The target is a flavodoxin-like domain-containing protein from Lactiplantibacillus.

Target sequence: MVHNHSDNQSREDRQAHQTTNRKGKRATQKTIVIYFSETGTTKQAAQKIGQQLGVKTVALKPKQAYSKEYTKMASTAKAQVDRNQHPELAKLNVDLSQYQTIWLGFPTWFHRPPMLINSFFDDVQLKNKTIIPFTTSASSNISESMPYLKKMVKNKQITLHKGLTANDDQAIDKFVKQNK

Starting minibinder: MKRLTEEDLKELRRDLEDFIKDLEKFLKSKGEEKREAFYDAELALEVFQARANKVMKMAKREV

Structure prediction before any mutation:
């Protein structure tokens, strides 16, 4: 009497279904918005992006805050650029291990990202993550920051996506729809 | 919460004056100094605009 393999066929069908489900149900890529903002302009853009994406938005802060007085703030920030100083990053109040994609927001200072953004790439574990940068600026485009970001991610196994100049709601809306 | 004060207006005036000073340096500079003054002015403009918006929000609450 030949042994019945009906159970094997049923298990293989369930395994194929499970494999198809796992293949068709890739783990949902978790996304977060992280931003640095001194004057609030970048914060407003970050909050709009986070709302449109339906995701958490978290502030990146230096351990030692910039002065609220322009002359002192600008002098400190310019010295950081001129001396290639990466300011100490305050503790980030989020566990990034669960996020695959980070929308990274910053103002454009002196035709580049603030040096705190260098500190972010130095100190935070970002291997195998995707970074989508966005900037706010009175007159500068994200293209001025991209060469610096490319250097920051070099040899760190980070995917750097093209970025956005997030200066108005229409630009934000279009870019978010194209890249969610 | 906070009402608009004369001190808020003094801070706003200082930010505007810093922005204008950077533009004056831009006008009288050449080469790398001119480029640096432009980016200094860009940051000063951002700070002035942010403070102006804050001042207007404070004033709006009083009307």
């Amino acid at each position: 009497m030949v042994h019945n393999h009906s159970d094997n066929q049923s298990r293989e069908d369930r395994q194929a279904h499970q494999t198809t489900n796992r293949k068709g149900k890739r783990a949902t890529q978790k996304t977060i918005v992280i931003y640095f903002s001194e004057t609030g302009t970048t914060k407003q853009a970050a909050q709009k992006i986070g709302q449109q994406l339906g995701v958490k938005t978290v502030a990146l802060k230096p351990k030692q805050a910039y002065s609220k007085e322009y002359t002192k703030m600008a002098s400190t920030a310019k010295a950081q650029v001129d001396r290639n100083q990466h300011p100490e990053l305050a503790k980030l109040n989020v566990d990034l291990s669960q996020y695959q994609t980070i929308w990274l927001g910053f103002p454009t200072w002196f035709h580049r990202p603030p040096m705190l953004i260098n500190s972010f790439f130095d100190d935070v574990q970002l291997k195998n993550k995707t970074i989508i940068p966005f900037t706010t600026s009175a007159s500068s485009n994200i293209s001025e920051s991209m060469p610096y970001l490319k250097k920051m991610v070099k040899n760190k196994q980070i995917t750097l996506h093209k970025g956005l100049t997030a200066n108005d709601d229409q630009a934000i809306d279009k870019f978010v729809k194209q890249n969610k | 919460m906070k009402r608009l004060t004369e001190e808020d207006l003094k801070e706003l005036r200082r930010d505007l004056e810093d922005f204008i000073k950077d533009l004056e340096k831009f006008l009288k500079s050449k080469g790398e100094e001119k480029r640096e003054a432009f980016y200094d002015a860009e940051l000063a403009l951002e700070v002035f605009q942010a403070r102006a918006n804050k001042v207007m929000k404070m004033a709006k609450r009083e009307v």

All structures and binding outcomes here are computational predictions, not assay results.

The A44V mutant was predicted to bind far worse than the starting design, which remained the baseline, the best design so far. Binder A44, on helix 2, had packed against target Y70. With valine, the complex could not be modelled reliably. A branched side chain may have been too bulky so close to the tyrosine.

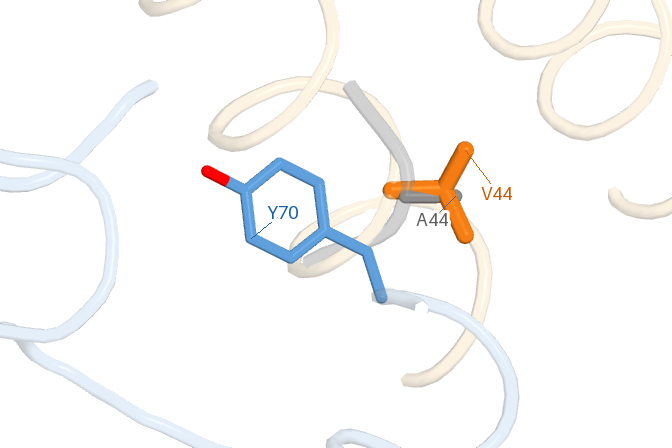
A44V beside target Y70, with the old side chain gray, the new one orange and target residues blue. Here and below, any dashes link polar atoms that lie close in one sampled model; some don't hold up in repeat predictions, and the text doesn't count them.

After E46S, the binder showed a large predicted loss in affinity, and the mutant was dropped. E46, on helix 2, had hydrogen-bonded to target T39 and T41 and rested against T39. Serine is much shorter, and no dependable binding pose emerged. In this starting background, the glutamate's reach to the threonine hydroxyls apparently helped position the helix.

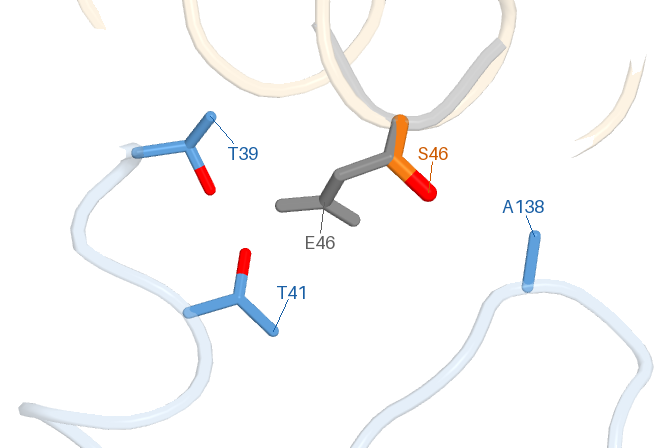
E46S, laid onto the earlier design's pose, with target T39, T41 and A138.

The A44G substitution reduced predicted affinity and was set aside. Where alanine had packed on target Y70, glycine only grazed it. Losing the methyl group probably cost both packing and helix stability. Together with the valine result, this suggested a close fit for alanine.

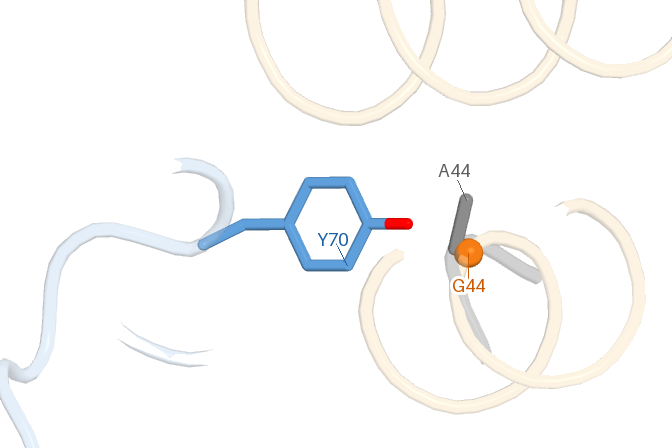
A44G beside target Y70.

After R35Q+F38E+D40S, the modelled binder held the target more loosely, so the baseline stood. On helix 2, Q35 lost the arginine's hydrogen bond to target H111, and S40 lost the aspartate's salt bridge to target K78. Binder residue 38 had hardly been in contact. Binder E42 gained a hydrogen bond to H111 but lost those to target S137 and the backbone of S139 and S140. No single substitution could be blamed.

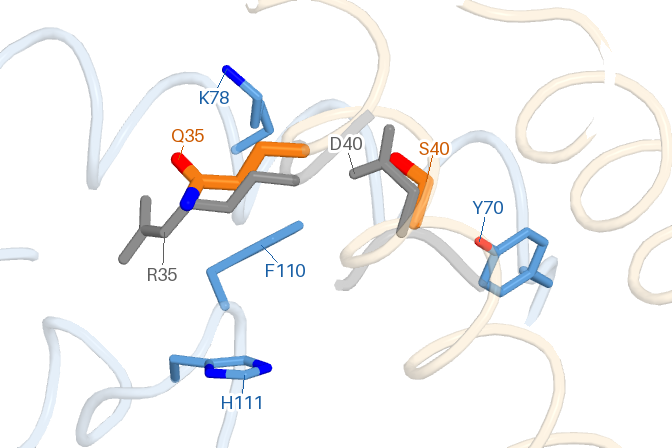
D40S and R35Q with target Y70, K78, F110 and H111.

The bottom line on E42Q was much poorer predicted binding, and it was discarded. Binder E42, on helix 2, had hydrogen-bonded to the target loop at S137, S139 and S140, including the backbone of the last two. Glutamine left the pose uncertain despite its similar size. A charged carboxylate accepts hydrogen bonds from hydroxyls and backbone NH groups especially well, which a neutral amide probably could not match.

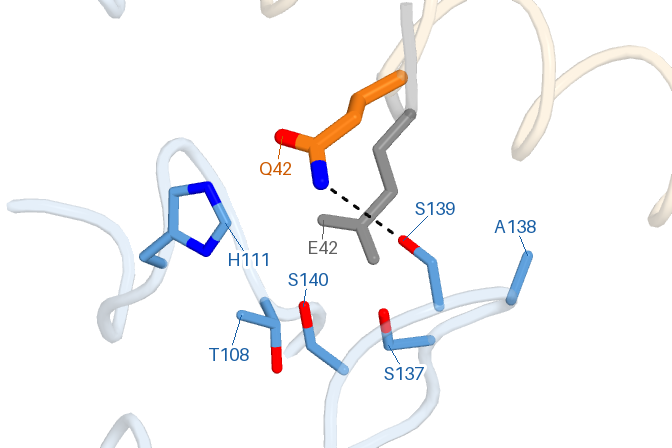
E42Q with target T108, H111 and S137 through S140.

The L45W mutant was expected to bind far less avidly than the baseline and went no further. Binder L45, on helix 2, had packed on target A138, in the same serine-rich loop. Tryptophan gave no trustworthy model of the complex, perhaps because its large, rigid ring did not fit there.

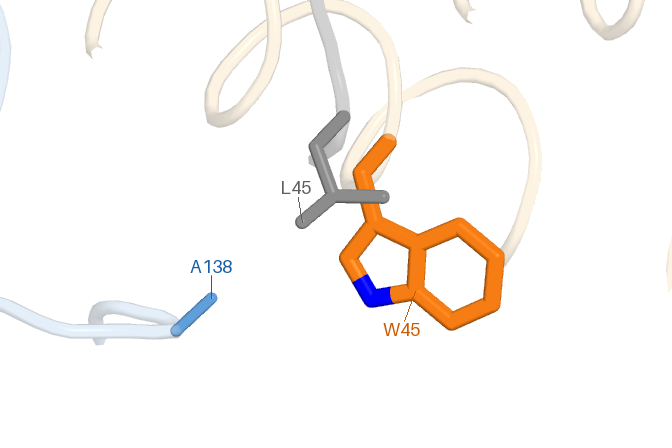
L45W beside target A138.

The V47W mutant was predicted to bind better and became the baseline. Valine, on helix 2, had packed only on target Y70, whereas tryptophan covered target E38, T39, Y70 and M73. Binder A44 also gained a backbone hydrogen bond with Y70. The broad ring apparently filled available space, outweighing the loss of hydrogen bonds from binder D22 to Y70 and binder R35 to target H111.

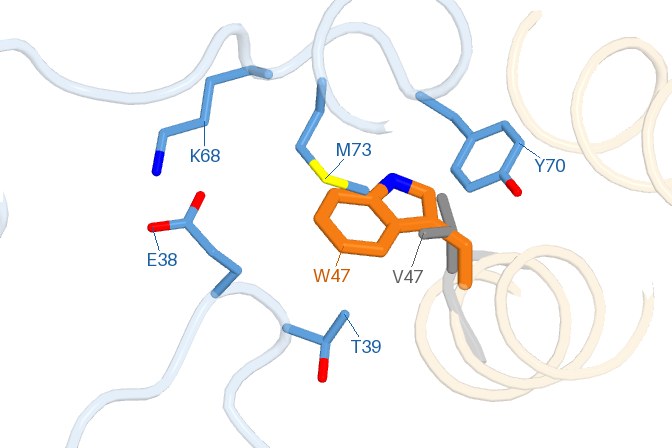
V47W with target E38, T39, K68, Y70 and M73.

After L43Y+E46S+W47Y, predicted affinity fell far below the baseline, which was retained. Binder L43, on helix 2, had nestled among target Y70, M73, W109 and F110. The mutant put a larger, more polar residue there, shrank the ring at 47 and removed E46's bonds to the target threonines. With no reliable pose, the contribution of each change stayed unclear.

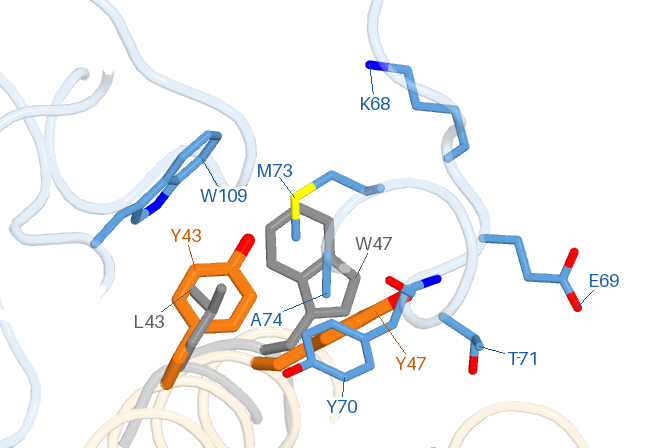
L43Y and W47Y, laid onto the earlier design's pose, with target K68 through T71, M73, A74 and W109.

The Y39K+D40W+Q49I substitutions reduced predicted affinity and were not kept. On helix 2, K39 still lay against target F110 and H111 but lost the tyrosine's hydrogen bond to target E144. W40 traded a salt bridge for packing on target A74, K78 and F110, while residue 49 stayed peripheral. Binder E42 again turned to H111, losing S137 and the loop backbone. The added packing seemingly did not make up for these losses.

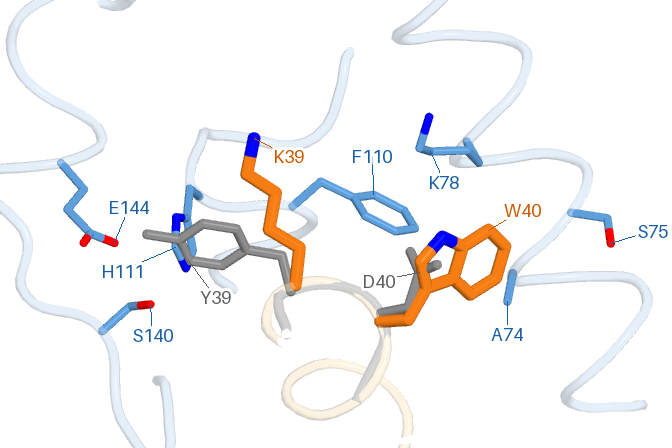
D40W and Y39K with target A74, S75, K78, F110, H111, S140 and E144.

After R14H+D40S+A44H, the binder was predicted to hold on much more loosely, and the baseline stayed. Binder R14, on helix 1, had only brushed target E69. S40 gave up the K78 salt bridge. H44 still packed on target Y70, but binder D18 lost its packing there, E46 lost target T41, and W47 shifted from target E38 toward K68. Crowding at 44 would fit the valine result, although this mutant did not isolate it.

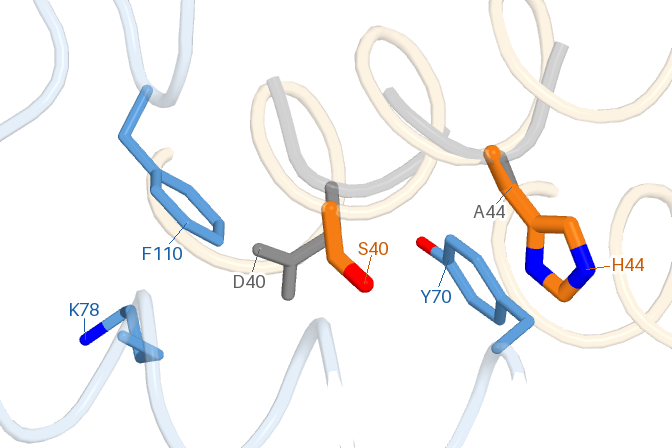
D40S and A44H with target Y70, K78 and F110.

The bottom line on E33D was essentially unchanged predicted binding, so it was not adopted. Neither residue at this helix 2 position made lasting contact with the target, and the charge was conserved. Binder Y39 lost its packing on target F110, with no evident cost.

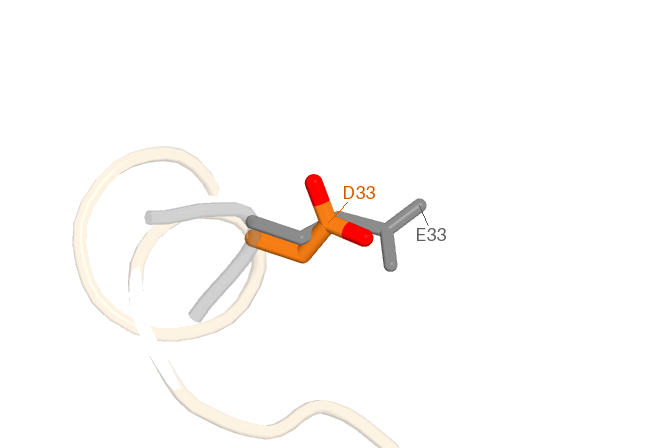
E33D, with no target residue close enough to be drawn.

The D18N mutant was expected to bind more avidly and became the baseline. On helix 1, asparagine kept the packing on target Y70 but lost the hydrogen bond to target T71. Binder E42 also lost its bond to target S137. These contacts did not explain the gain, though removing a negative charge near target E69 may have helped.

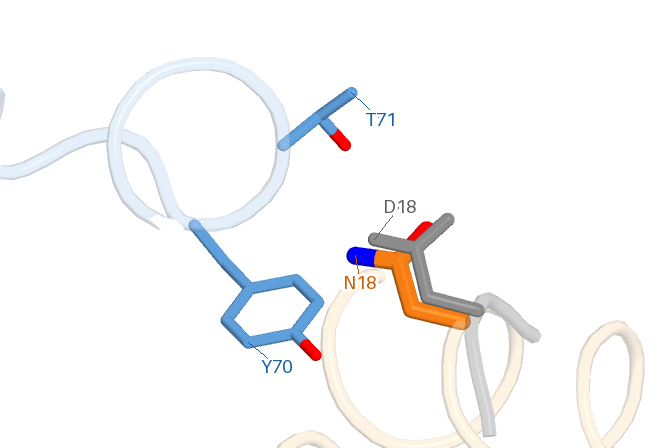
D18N with target Y70 and T71.

The R35E+Y39L+A50G mutant was predicted to bind worse and was dropped. In the current baseline, binder R35 and Y39 both hydrogen-bonded to target H111. Both bonds disappeared, although L39 still packed on F110 and H111. Farther along helix 2, G50 lost alanine's packing on target T39. Binder E42 gained H111 while losing S140 and the loop backbone. Any of these changes could have contributed.

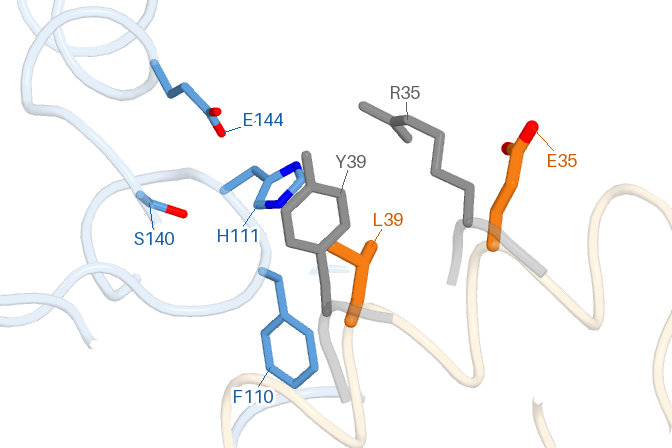
Y39L and R35E with target F110, H111, S140 and E144.

After Y39W+D40S+E46S, the binder showed a predicted gain in affinity, and all three substitutions entered the baseline. W39 packed on target F110 and H111 without the tyrosine's hydrogen bond. S40 lost the K78 salt bridge, and S46 lost the bonds to target T39 and T41. Binder W47 gained packing on target W109, and E42 kept its hold on the loop.

E46S alone had been very damaging in the starting design, so its effect evidently depended on context. Tryptophans at 39 and 47 may have made the polar contacts dispensable, but no substitution here could be credited separately.

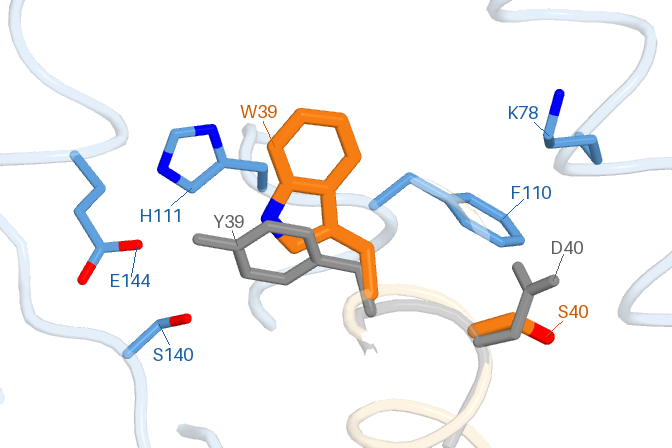
Y39W and D40S with target K78, F110, H111, S140 and E144.

The D15L+E24K+A41I substitutions were neutral for predicted affinity and were not carried forward. L15, on helix 1, packed on target Y70, which aspartate had only skimmed. Binder positions 24 and 41 stayed clear of the target. Binder F38 gained packing on H111, and E42 on A138 and S140, while W39 lost H111 and W47 lost W109. The gains and losses may have cancelled.

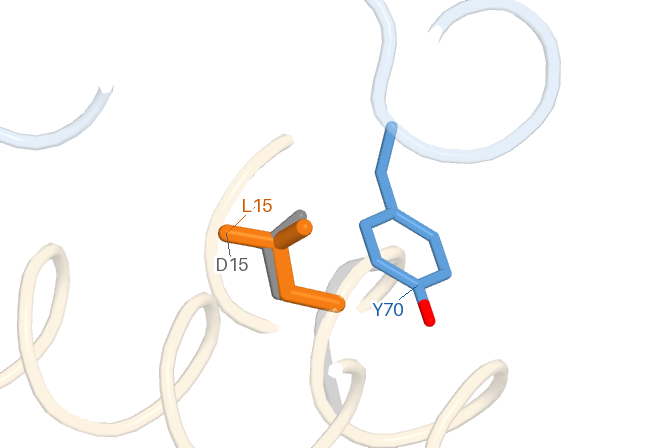
D15L beside target Y70.

After E36D+L43N+Q49Y, the modelled binder held the target far more loosely, and the mutant was rejected. Shortening binder E36, on helix 2, broke its salt bridge to target K78. N43 hydrogen-bonded to target Y70 but, of leucine's packing partners, kept only F110. Residue 49 remained marginal. Despite new hydrogen bonds from binder W39 and S46, E42 lost S140 and the loop backbone. A polar amide in a hydrophobic site was a plausible cause, though it was not tested alone.

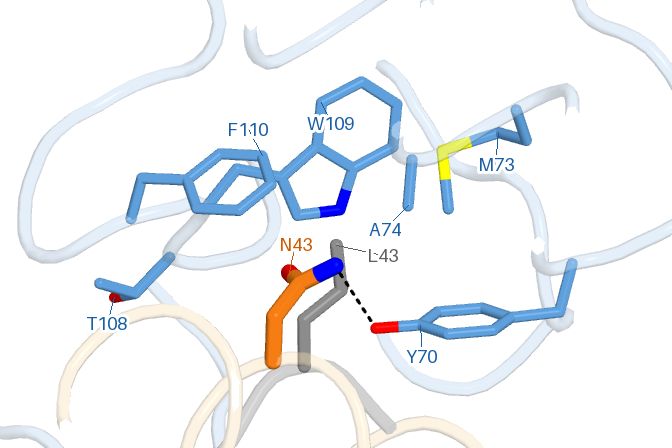
L43N with target Y70, M73, A74, T108, W109 and F110.

The best design overall was therefore D18N+Y39W+D40S+E46S+V47W. It was predicted to bind far better than the starting design, with a confidently modelled interface.

Final sequence: MKRLTEEDLKELRRDLENFIKDLEKFLKSKGEEKREAFWSAELALSWFQARANKVMKMAKREV

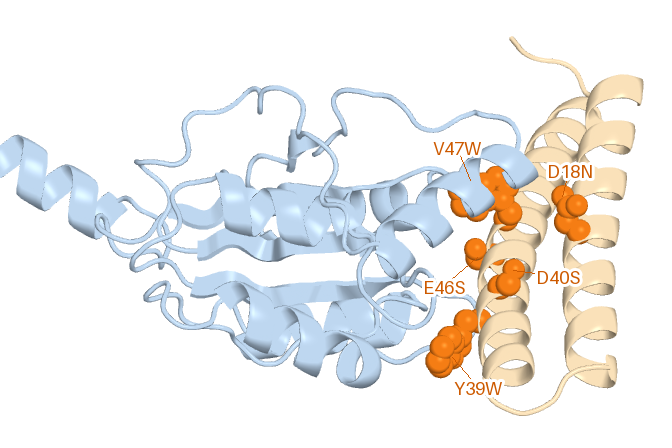
The final complex, with the target pale blue, the binder pale orange and side chains that differ from the start as orange spheres.

For this target, the predictions favored an interface carried by binder helix 2, with glutamate at 42 bonded to the side chains and backbone of target S139 and S140. Every mutant modelled without those backbone bonds fared worse. Around that anchor, they favored nonpolar packing: leucine at 43 among target Y70, A74, W109 and F110, tryptophan at 47 reaching from target E38 and T39 to Y70, M73 and W109, and leucine at 45 on target A138. The best design also had tryptophan at 39 on target F110 and H111, alanine at 50 on target T39, and glutamate at 36 paired with target K78.

Beside target Y70, the predictions favored alanine at binder position 44 and asparagine over aspartate at 18. They argued against neutralizing 42, enlarging or removing the side chain at 44, placing tryptophan at 45 and, less directly, putting polar groups at 43. Serines at 40 and 46 were favored only together, alongside both tryptophans.